# Questions on a Helical Binder and Its Target's Basic Surface

The target is a putative reverse transcriptase domain-containing protein from Pentapetalae, and the sequence shown may be one domain of it.

Target sequence: MDPAKVEAITKWPRPTSVTEVRSFLGLAGYYRRFVEGFSRLALPLTKLMRKGKKFVWNEEREKSFEGLKHRLVFAPVLTLPSGSGGF

Starting binder, the first reference: LSPAIIYIIIALTLIIARARRARRRFQRGEASAEQLKRDIKSVERDVEEMEDAFGDTGDNSLEVADLLLGARGEIFVLKMLLRQHEAANQ

The two are predicted to dock like this:
């Protein structure tokens, strides 16, 4: 596991806007095919993104965010930059 | 399965295919960095529209959630490729 990646994910701040949620979901989406159940875990964040609605952060979304971070840290992603995208 | 959800699934499938095509063309040297920037903006706009449409439904489709994550993942890759290109050309 790459220590720098682990630290970046662990220290990822709680989103305070839809833009910040979208940014985090980009990372989660990049790794989703390597971690089973990501879509179900992310659903509360996916449903948060609504045009013209207030940004509301509740316990369900907090659990989703922290659960996604946990899955990303403990997923077998150390091989993924070389095996995930073929840059 | 509601008509709105069916539409969103089809649209996201096409958006993801378009993003993947843009990635391949750029990696093959068949598209410029400026074209990649335009593709990123276009894909982002279309994905945001689907996020809004899904959020406006009362539906919690896991298929749509998966497609939205997939689409956000494709955008992440396109942006990473652009950043790497810009760094290499400084």
């Amino acid at each position: 596991m790459d220590p720098a990646k682990v630290e970046a994910i662990t220290k990822w701040p709680r989103p305070t806007s839809v833009t910040e949620v979208r940014s985090f979901l980009g990372l989660a989406g990049y790794y989703r095919r390597f971690v089973e159940g990501f879509s179900r875990l992310a659903l509360p964040l996916t449903k948060l993104m609504r045009k013209g609605k207030k940004f509301v952060w509740n316990e369900e979304r907090e659990k989703s965010f922290e659960g996604l971070k946990h899955r990303l840290v403990f997923a077998p992603v150390l091989t993924l930059p070389s095996g995930s995208g073929g840059f | 399965l509601s008509p709105a959800i069916i539409y969103i699934i089809i649209a996201l499938t096409l958006i993801i295919a378009r993003a993947r095509r843009a990635r391949r063309r750029f990696q093959r040297g068949e598209a410029s960095a400026e074209q990649l920037k335009r593709d990123i903006k276009s894909v982002e706009r279309d994905v945001e529209e689907m996020e809004d449409a899904f959020g406006d439904t009362g539906d919690n489709s896991l298929e749509v959630a998966d497609l939205l994550l997939g689409a956000r993942g494709e955008i992440f890759v396109l942006k990473m490729l652009l950043r790497q290109h810009e760094a290499a050309n400084q």

Every structure and every binding outcome below is computed; none has been measured in a laboratory.

## The acidic side of helix 2 and the length of helix 3

Q: Two swaps sit side by side on the binder's helix 2: E to V at position 51 and D to Y at position 52. In the reference, E51 forms a salt bridge with the target's R22 and rests against its M49, while the side chain of D52 hydrogen-bonds to the backbone of the target's K51. Keep or toss, binding-wise?

A: Toss; binding is predicted to worsen by a wide margin, so the starting design remains the reference. The model no longer places the binder on the target with any confidence, so there are no new contacts to read. A likely reason is charge: both swaps remove an acid from a spot facing basic target residues. The two swaps came together, so their shares can't be separated.

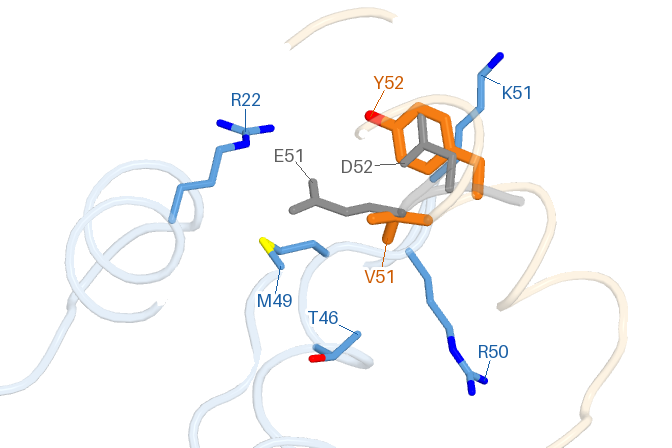
Close-up of E to V at 51 and D to Y at 52, with the target's R22, T46, M49, R50 and K51; old side chains are gray, new ones orange and target residues blue. The close-ups each come from a single predicted structure, whose polar contacts are dashed; some don't hold up in repeat predictions, and the text doesn't count them.

Q: On helix 3, L62 lies against the target's R40, and R72 lies against the target's R22, an arginine beside an arginine. Is a variant with L to E at position 62 and R to Y at position 72 likely to hurt the interaction with the target?

A: No, the interaction is predicted to stay about the same, and the reference is unchanged. E62 still lies against R40, and Y72 covers R22, L25 and M49. Perhaps an acid is at home beside R40, and a tyrosine can replace R72's contact with R22 without the like charge. Easing that repulsion brings no visible gain, though.

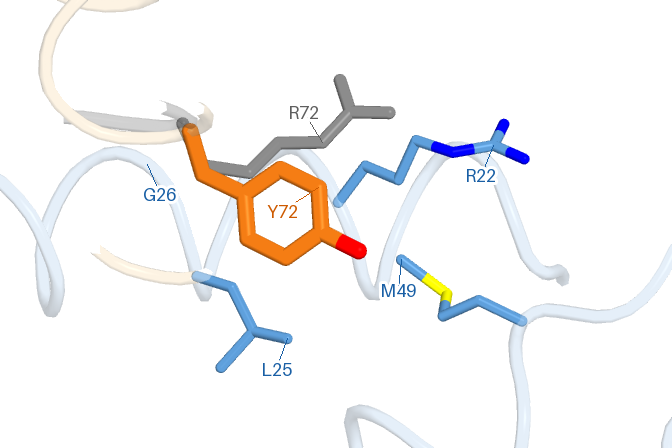
Close-up of R to Y at 72, with the target's R22, L25, G26 and M49.

Q: Back on helix 2, E48 and E51 both form salt bridges with the target's R22. Take the variant with E to Q at both positions. Does it bind the target more tightly or more loosely than the reference?

A: Much more loosely, according to the prediction, and the reference stands. The new glutamines do find partners: Q48's side chain hydrogen-bonds to the backbone of M49, and Q51's to the backbone of T46. Both salt bridges to R22 are gone, however, and F54 loses its contacts with L43 and T46. Glutamine is close to glutamate in size but carries no charge, so the lost pairing with R22 is the likely cost.

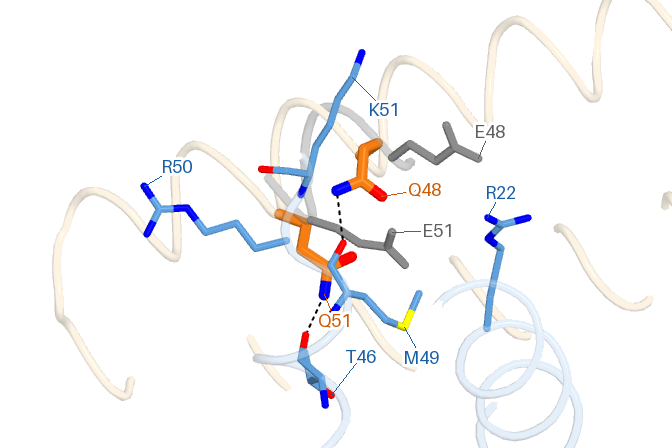
Close-up of E to Q at 48 and 51, with the target's R22, T46, M49, R50 and K51.

Q: Two helix 3 residues change to other aromatics: L to F at position 68 and F to Y at position 76. L68 rests on the target's T46; F76 sits against G26, L27 and Y30. Evaluate how the pair affects the binder compared with the reference.

A: It probably underperforms the reference, which is kept. Both new side chains touch the same target residues as the old ones, and the only listed loss is F54's backbone hydrogen bond to K47. The contacts therefore explain little. One possibility is that tyrosine's added hydroxyl suits the greasy surroundings of F76 poorly, but the swap at 68 could equally be to blame.

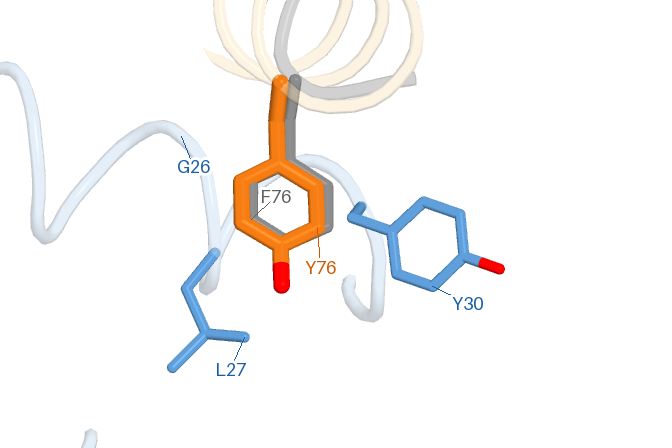
Close-up of F to Y at 76, with the target's G26, L27 and Y30.

Q: Now the two helix 2 glutamates that pair with the target's R22 keep their charge but become shorter: E to D at both 48 and 51. If this variant were made, would it lose grip on the target?

A: Yes, its grip is predicted to loosen, and by a lot; the reference stays. D48 still pairs with R22, but D51 now pairs with R50 instead, and the binder's E44 moves in on R22. F54 again loses L43 and T46. Charge alone seems not to be enough here. Aspartate is one carbon shorter than glutamate, so reach probably matters, most visibly at position 51.

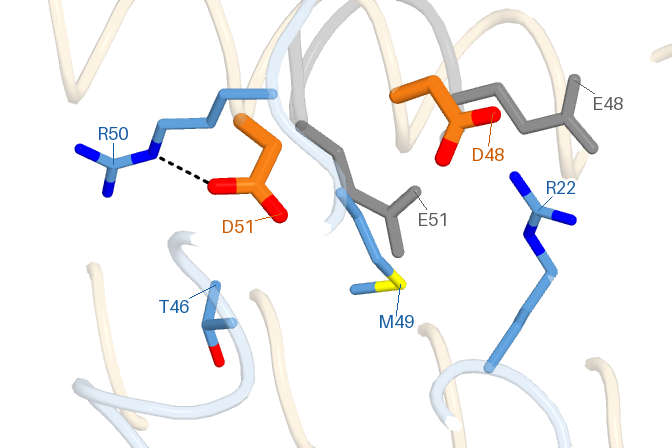
Close-up of E to D at 48 and 51, with the target's R22, T46, M49 and R50.

## The end of helix 2, the loop and the facing part of helix 3

Q: One swap is on helix 2, E to V at position 48, where the glutamate pairs with the target's R22. The other is in the following loop, N to F at position 60, where the asparagine rests on the target's L43. Keep or toss, binding-wise?

A: Toss; binding is predicted to worsen, and the reference carries on. V48 still touches R22 but cannot form a salt bridge, and F60 still rests on L43. R72 also gains contact with L25. The lost charge pair may contribute, but the larger, greasier loop residue is an equally open suspect.

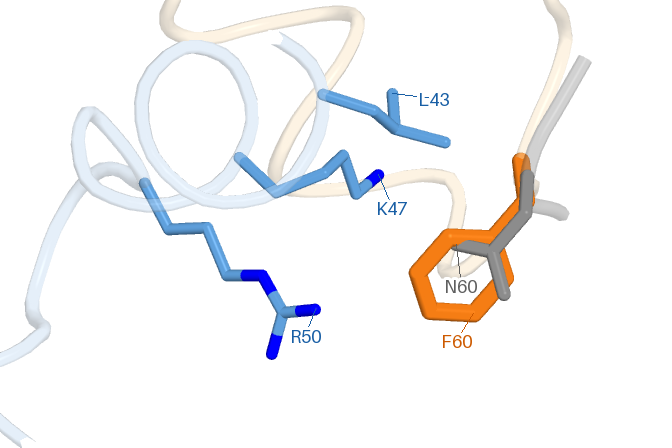
Close-up of N to F at 60, with the target's L43, K47 and R50.

Q: Two small residues each grow a little. G to A at position 55, near the end of helix 2, starts from a glycine that only grazes the target's K47 and R50. A to V at position 65, on helix 3, starts from an alanine that only grazes S39, L43 and T46. Is this likely to hurt the interaction?

A: No, it is predicted to help, and this variant becomes the reference. A55 now rests on R50, and V65 fills in against S39, A42, L43 and T46. N60 gains a hydrogen bond with K47, and R72 reaches L25. In exchange, F54 lets go of K47 and D66 loses its hydrogen bond to S39. Better filling by slightly larger nonpolar side chains is a reasonable explanation, with the credit shared between the swaps.

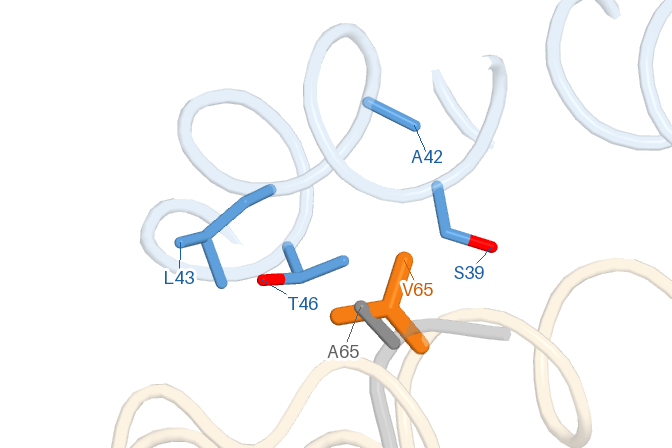
Close-up of A to V at 65, with the target's S39, A42, L43 and T46.

Q: These swaps lie toward the binder's ends: L to M at position 1, which has no steady contact with the target, and M to K at position 80 on helix 3, which just grazes the target's Y30. Does this variant bind more tightly or more loosely than the new reference?

A: More loosely, by prediction, so the reference is retained. K80 now lies against the target's F87, as does F76, while N60 loses its hydrogen bond with K47. Extra contact evidently does not guarantee a better result. A charged lysine in place of a greasy methionine may be unwelcome near aromatic residues, though the contacts do not settle it.

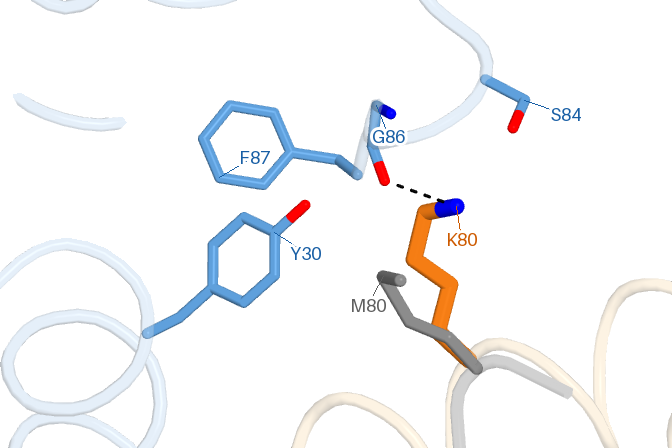
Close-up of M to K at 80, with the target's Y30, S84, G86 and F87.

Q: On helix 2, A to G at position 55 restores the original glycine, removing a methyl group that rests on the target's R50. On helix 3, E to Q at position 63 alters a residue with no steady target contact. Evaluate how the variant compares with the reference.

A: It probably underperforms the reference, which stays in place. G55 only grazes K47 and R50, Q63 still touches nothing steadily, and R72 loses L25. This fits the idea that alanine is useful at 55, since glycine offers less contact and is also less favorable in a helix. The swap at 63 keeps that from being a clean test.

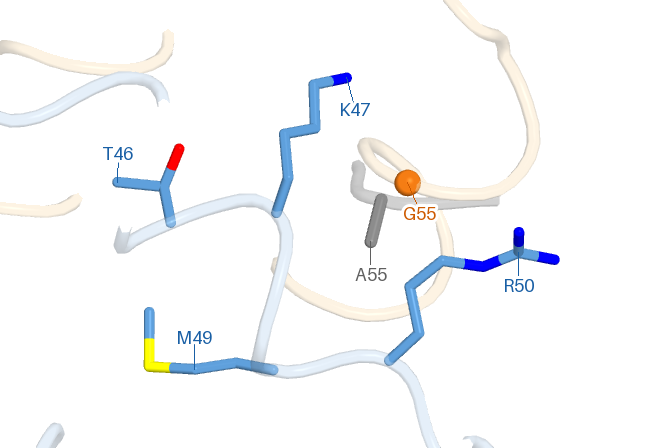
Close-up of A to G at 55, with the target's T46, K47, M49 and R50.

Q: Neighbors on helix 2 change: F to L at position 54, where the ring rests on the target's L43 and T46, and A to D at position 55, where the alanine rests on R50. If this variant were made, would it lose grip on the target?

A: Yes, its grip is predicted to loosen greatly, and the reference holds. D55 gains a salt bridge with R50, but L54 makes no steady contact, and the whole binder settles in a shifted position. The bonds that D56, D59 and N60 made to R50 and K47 disappear. The likeliest loss is the broad aromatic ring at 54, for which one new charge pair does not compensate.

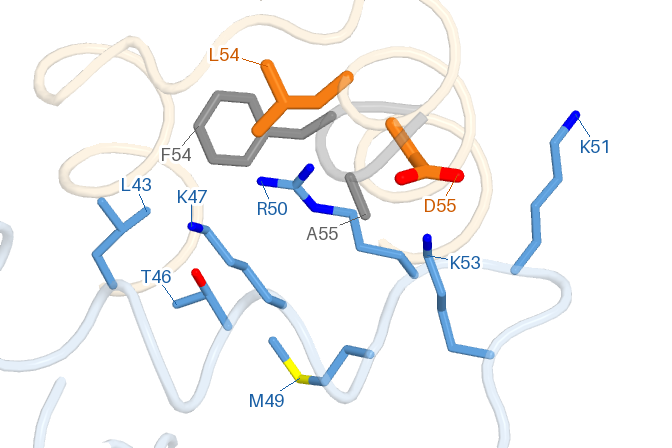
Close-up of F to L at 54 and A to D at 55, with the target's L43, T46, K47, M49, R50, K51 and K53.

## Helix 3 beside R22 and R40, with helix 2 alongside

Q: Both swaps are on helix 3 and both bring in large aromatics: E to Y at position 63, which lacks steady target contact, and R to W at position 72, where the arginine lies against the target's R22 and L25. Keep or toss, binding-wise?

A: Toss; binding is predicted to worsen, and the reference is unchanged. W72 keeps R22 but loses L25, and the neighboring L69 loses G29. Tryptophan's bulk may fit poorly here, although the swap at 63 could also contribute.

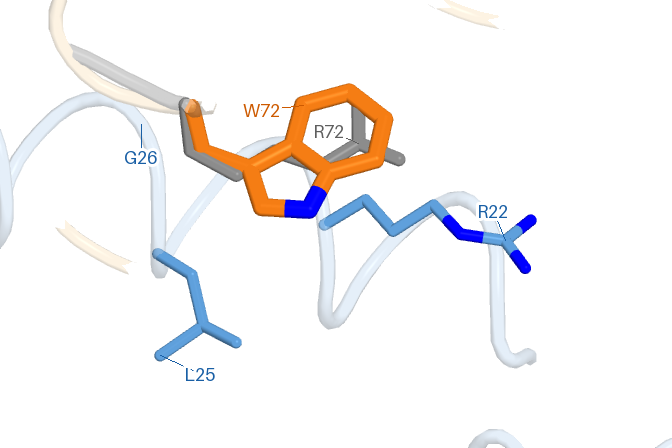
Close-up of R to W at 72, with the target's R22, L25 and G26.

Q: At the start of helix 3, L62 rests on the target's S39, R40 and L43, and its neighbor E63 has no steady target contact. Would L to E at position 62 with E to H at position 63 be likely to hurt the interaction?

A: No, the interaction is predicted to stay about the same, and the reference does not change. E62 holds on to R40 but gives up S39 and L43, and H63 stays out of contact. The attraction between an acid and R40 may make up for the lost greasy contact.

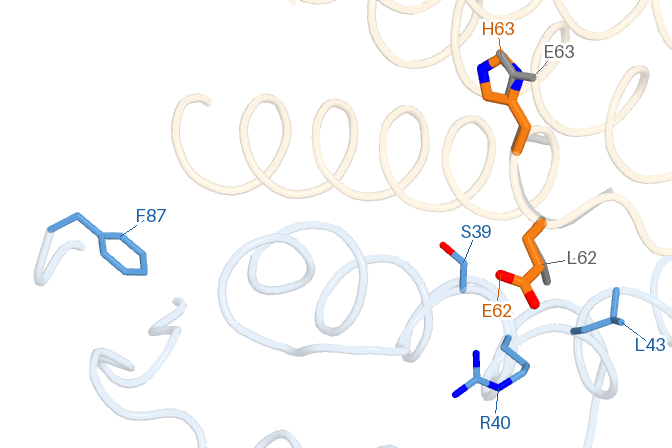
Close-up of L to E at 62 and E to H at 63, with the target's S39, R40, L43 and F87.

Q: Two helix 2 positions change: E to Q at position 48, where the glutamate pairs with the target's R22, and A to H at position 55, where the alanine rests on R50. Does this variant bind more tightly or more loosely than the reference?

A: Far more loosely, the prediction says, so the reference remains. The new side chains look busy: Q48 hydrogen-bonds to R22 and to the backbone of M49, while H55 hydrogen-bonds to the backbone of T46 and touches K47 and R50. Yet E51 loses its salt bridge with R22 and D59 its backbone hydrogen bond to K47. New polar contacts probably do not repay the lost charge pairing, and histidine may simply be too large at 55.

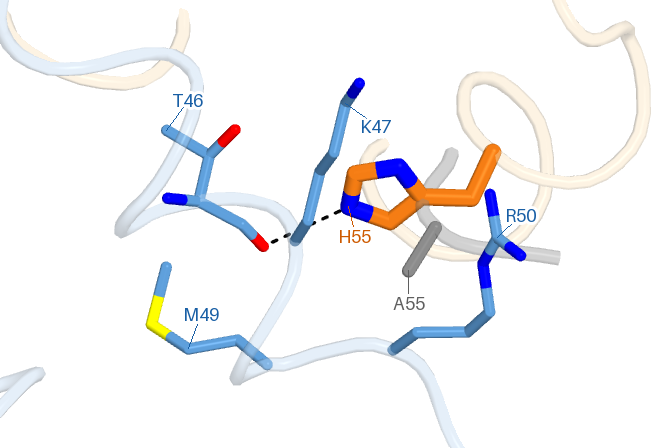
Close-up of A to H at 55, with the target's T46, K47, M49 and R50.

Q: Two helix 2 acids are altered. E to L at position 48 removes a partner of the target's R22, and D to E at position 52 lengthens the side chain that hydrogen-bonds to the backbone of K51. Evaluate how the variant compares with the reference.

A: It probably matches the reference, which is kept. L48 still covers R22 without the salt bridge, and E52 still lies against K51 without the hydrogen bond. E51 keeps its own salt bridge with R22, which may be why the loss at 48 is tolerated. At 52 the acidic charge near K51 is retained.

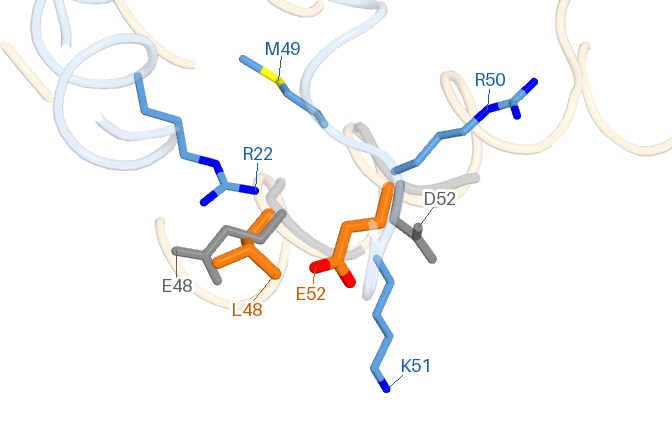
Close-up of E to L at 48 and D to E at 52, with the target's R22, M49, R50 and K51.

Q: Two large helix 3 side chains shrink: R to A at position 72, where the arginine covers the target's R22 and L25, and F to L at position 76, where the ring covers G26, L27 and Y30. If this variant were made, would it lose grip on the target?

A: Yes, its grip is predicted to loosen severely, leaving the reference as it was. A72 touches only L25, and L76 only G26. Lost surface is the natural explanation, especially the aromatic ring beside L27 and Y30, but the swaps can't be told apart.

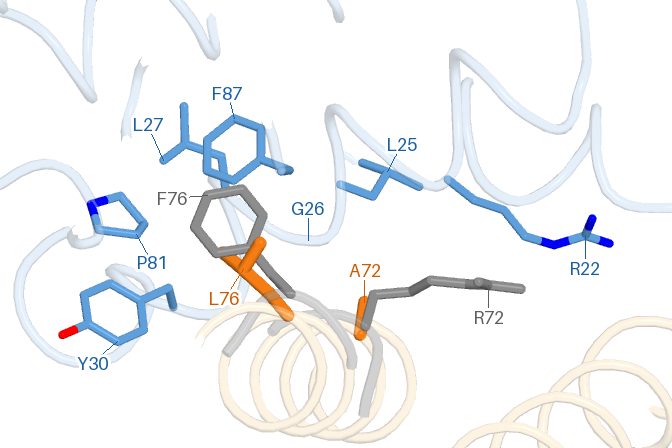
Close-up of R to A at 72 and F to L at 76, with the target's R22, L25, G26, L27, Y30, P81 and F87.

Q: On helix 3, V to L at position 64 changes a residue without steady target contact, and R to E at position 72 reverses the charge beside the target's R22. Keep or toss, binding-wise?

A: Toss; binding is predicted to worsen by a large margin, and the reference survives. E72 does form a salt bridge with R22 and still touches L25. Even so, V65 loses T46 and L69 loses G29. The contacts do not fully explain so large a drop; the longer residue at 64 may disturb the helix's fit.

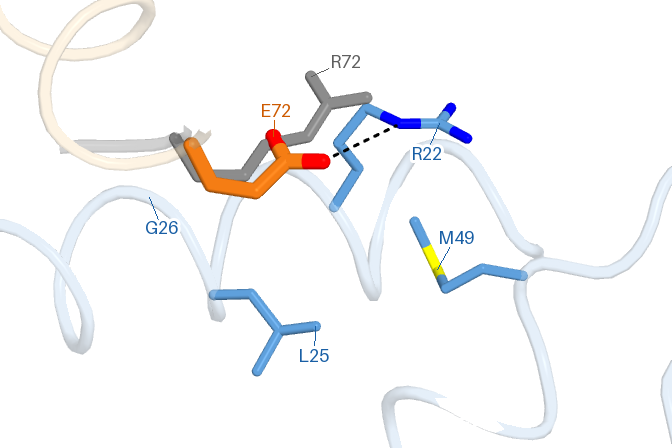
Close-up of R to E at 72, with the target's R22, L25, G26 and M49.

## The R50 edge, the middle of helix 3 and the R32 contact

Q: On helix 2, D56 forms a salt bridge with the target's R50; on helix 3, E74 has no steady target contact. Is a variant with D to S at position 56 and E to H at position 74 likely to hurt the interaction?

A: No, it is predicted to help, and this variant becomes the reference. S56 only grazes R50, and H74 remains out of contact. The contacts do not explain the gain, since the one clear change is a lost salt bridge. At least in this pairing, the bridge from 56 to R50 appears dispensable.

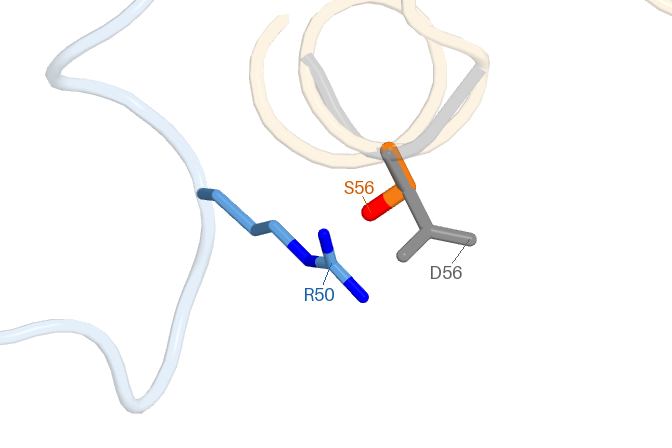
Close-up of D to S at 56, with the target's R50.

Q: In the middle of helix 3, L to Y at position 68 and L to Y at position 69 replace two leucines. L68 only grazes the target's T46, while L69 sits among L25, G29, R32, F38 and A42. Does this variant bind more tightly or more loosely than the reference?

A: Much more loosely, as modelled, so the reference stays. Y68 now rests on T46 and M49, and Y69 forms hydrogen bonds with A42 and T46. But Y69 gives up G29 and R32, and V65 loses A42, L43 and T46. Bulky, polar-tipped tyrosines probably crowd a spot suited to leucine.

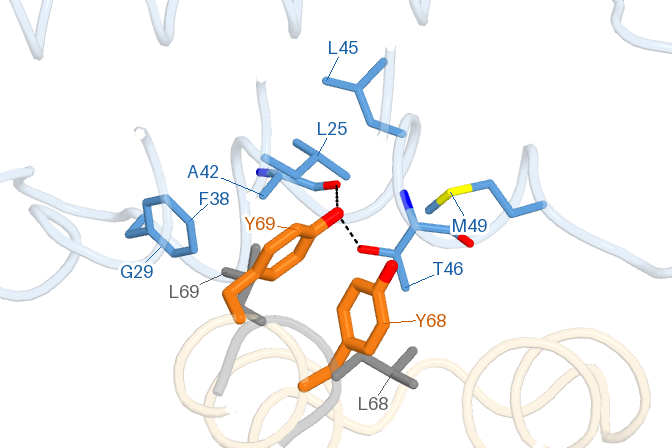
Close-up of L to Y at 68 and 69, with the target's L25, G29, F38, A42, L45, T46 and M49.

Q: Two acids go, one from each helix. D to W at position 52 replaces the side chain that hydrogen-bonds to the backbone of the target's K51, and D to H at position 66 replaces the partner of R32. Evaluate how the variant compares with the reference.

A: It probably underperforms the reference by a wide margin, so the reference is kept. W52 still lies against K51, but H66 only grazes R32 and S39, and the binder shifts on the target. F54 and V65 both lose T46. Losing two acids that face basic residues is the likely cause, with the share of each unknown.

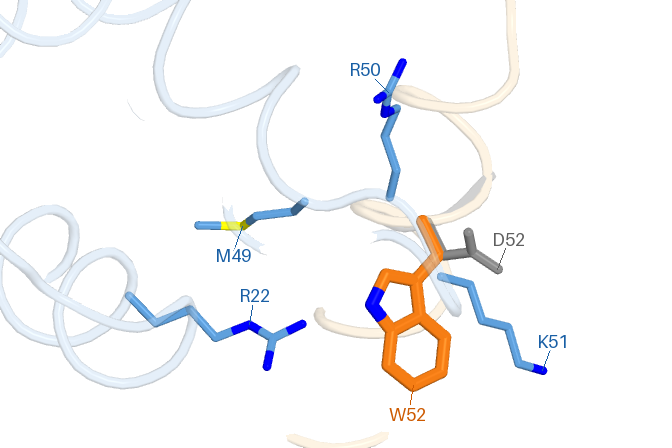
Close-up of D to W at 52, with the target's R22, M49, R50 and K51.

The last reference is therefore the overall best. It differs from the starting design by G to A at 55, D to S at 56, A to V at 65 and E to H at 74, and it is predicted to bind far better than the start.

Final binder: LSPAIIYIIIALTLIIARARRARRRFQRGEASAEQLKRDIKSVERDVEEMEDAFASTGDNSLEVVDLLLGARGHIFVLKMLLRQHEAANQ

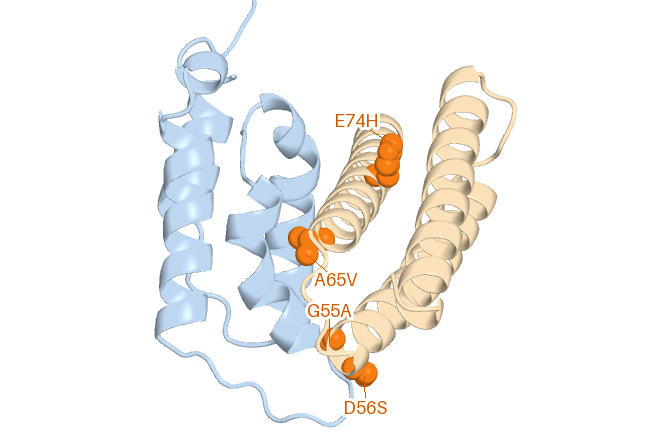
The whole final complex, target pale blue and binder pale orange, with the side chains that differ from the start as orange spheres.

## What this target wants from a binder

The predictions favor acids placed precisely against the target's basic residues. E51 is the clearest case: every variant that loses its salt bridge with R22 falls far behind, although other swaps always come along. E48 is more forgiving, since leucine is tolerated there when E51 stays paired. Position 52 seems to want an acid near K51, with aspartate or glutamate acceptable and large aromatics doubtful. D66 opposite R32 looks worth keeping, on the evidence of one mixed variant.

The greasy contacts matter as much. The predictions favor phenylalanine at 54 against L43 and T46, phenylalanine at 76 against G26, L27 and Y30, and leucine at 69. Small nonpolar residues suit 55 and 65: alanine and valine come in together with a gain, and glycine, aspartate and histidine at 55 all appear in weaker variants.

Some positions have latitude. Position 62 takes leucine or glutamate beside R40. Position 72 takes arginine or tyrosine, while tryptophan, alanine and glutamate there all accompany losses, so removing the like charge near R22 is no sure gain. Serine at 56 is acceptable despite the lost salt bridge.

What to avoid is trading a well-fitted contact for a merely new one. Several variants gain hydrogen bonds or salt bridges and are still predicted to bind worse. Because the swaps were tested in pairs, each of these preferences is best checked one position at a time.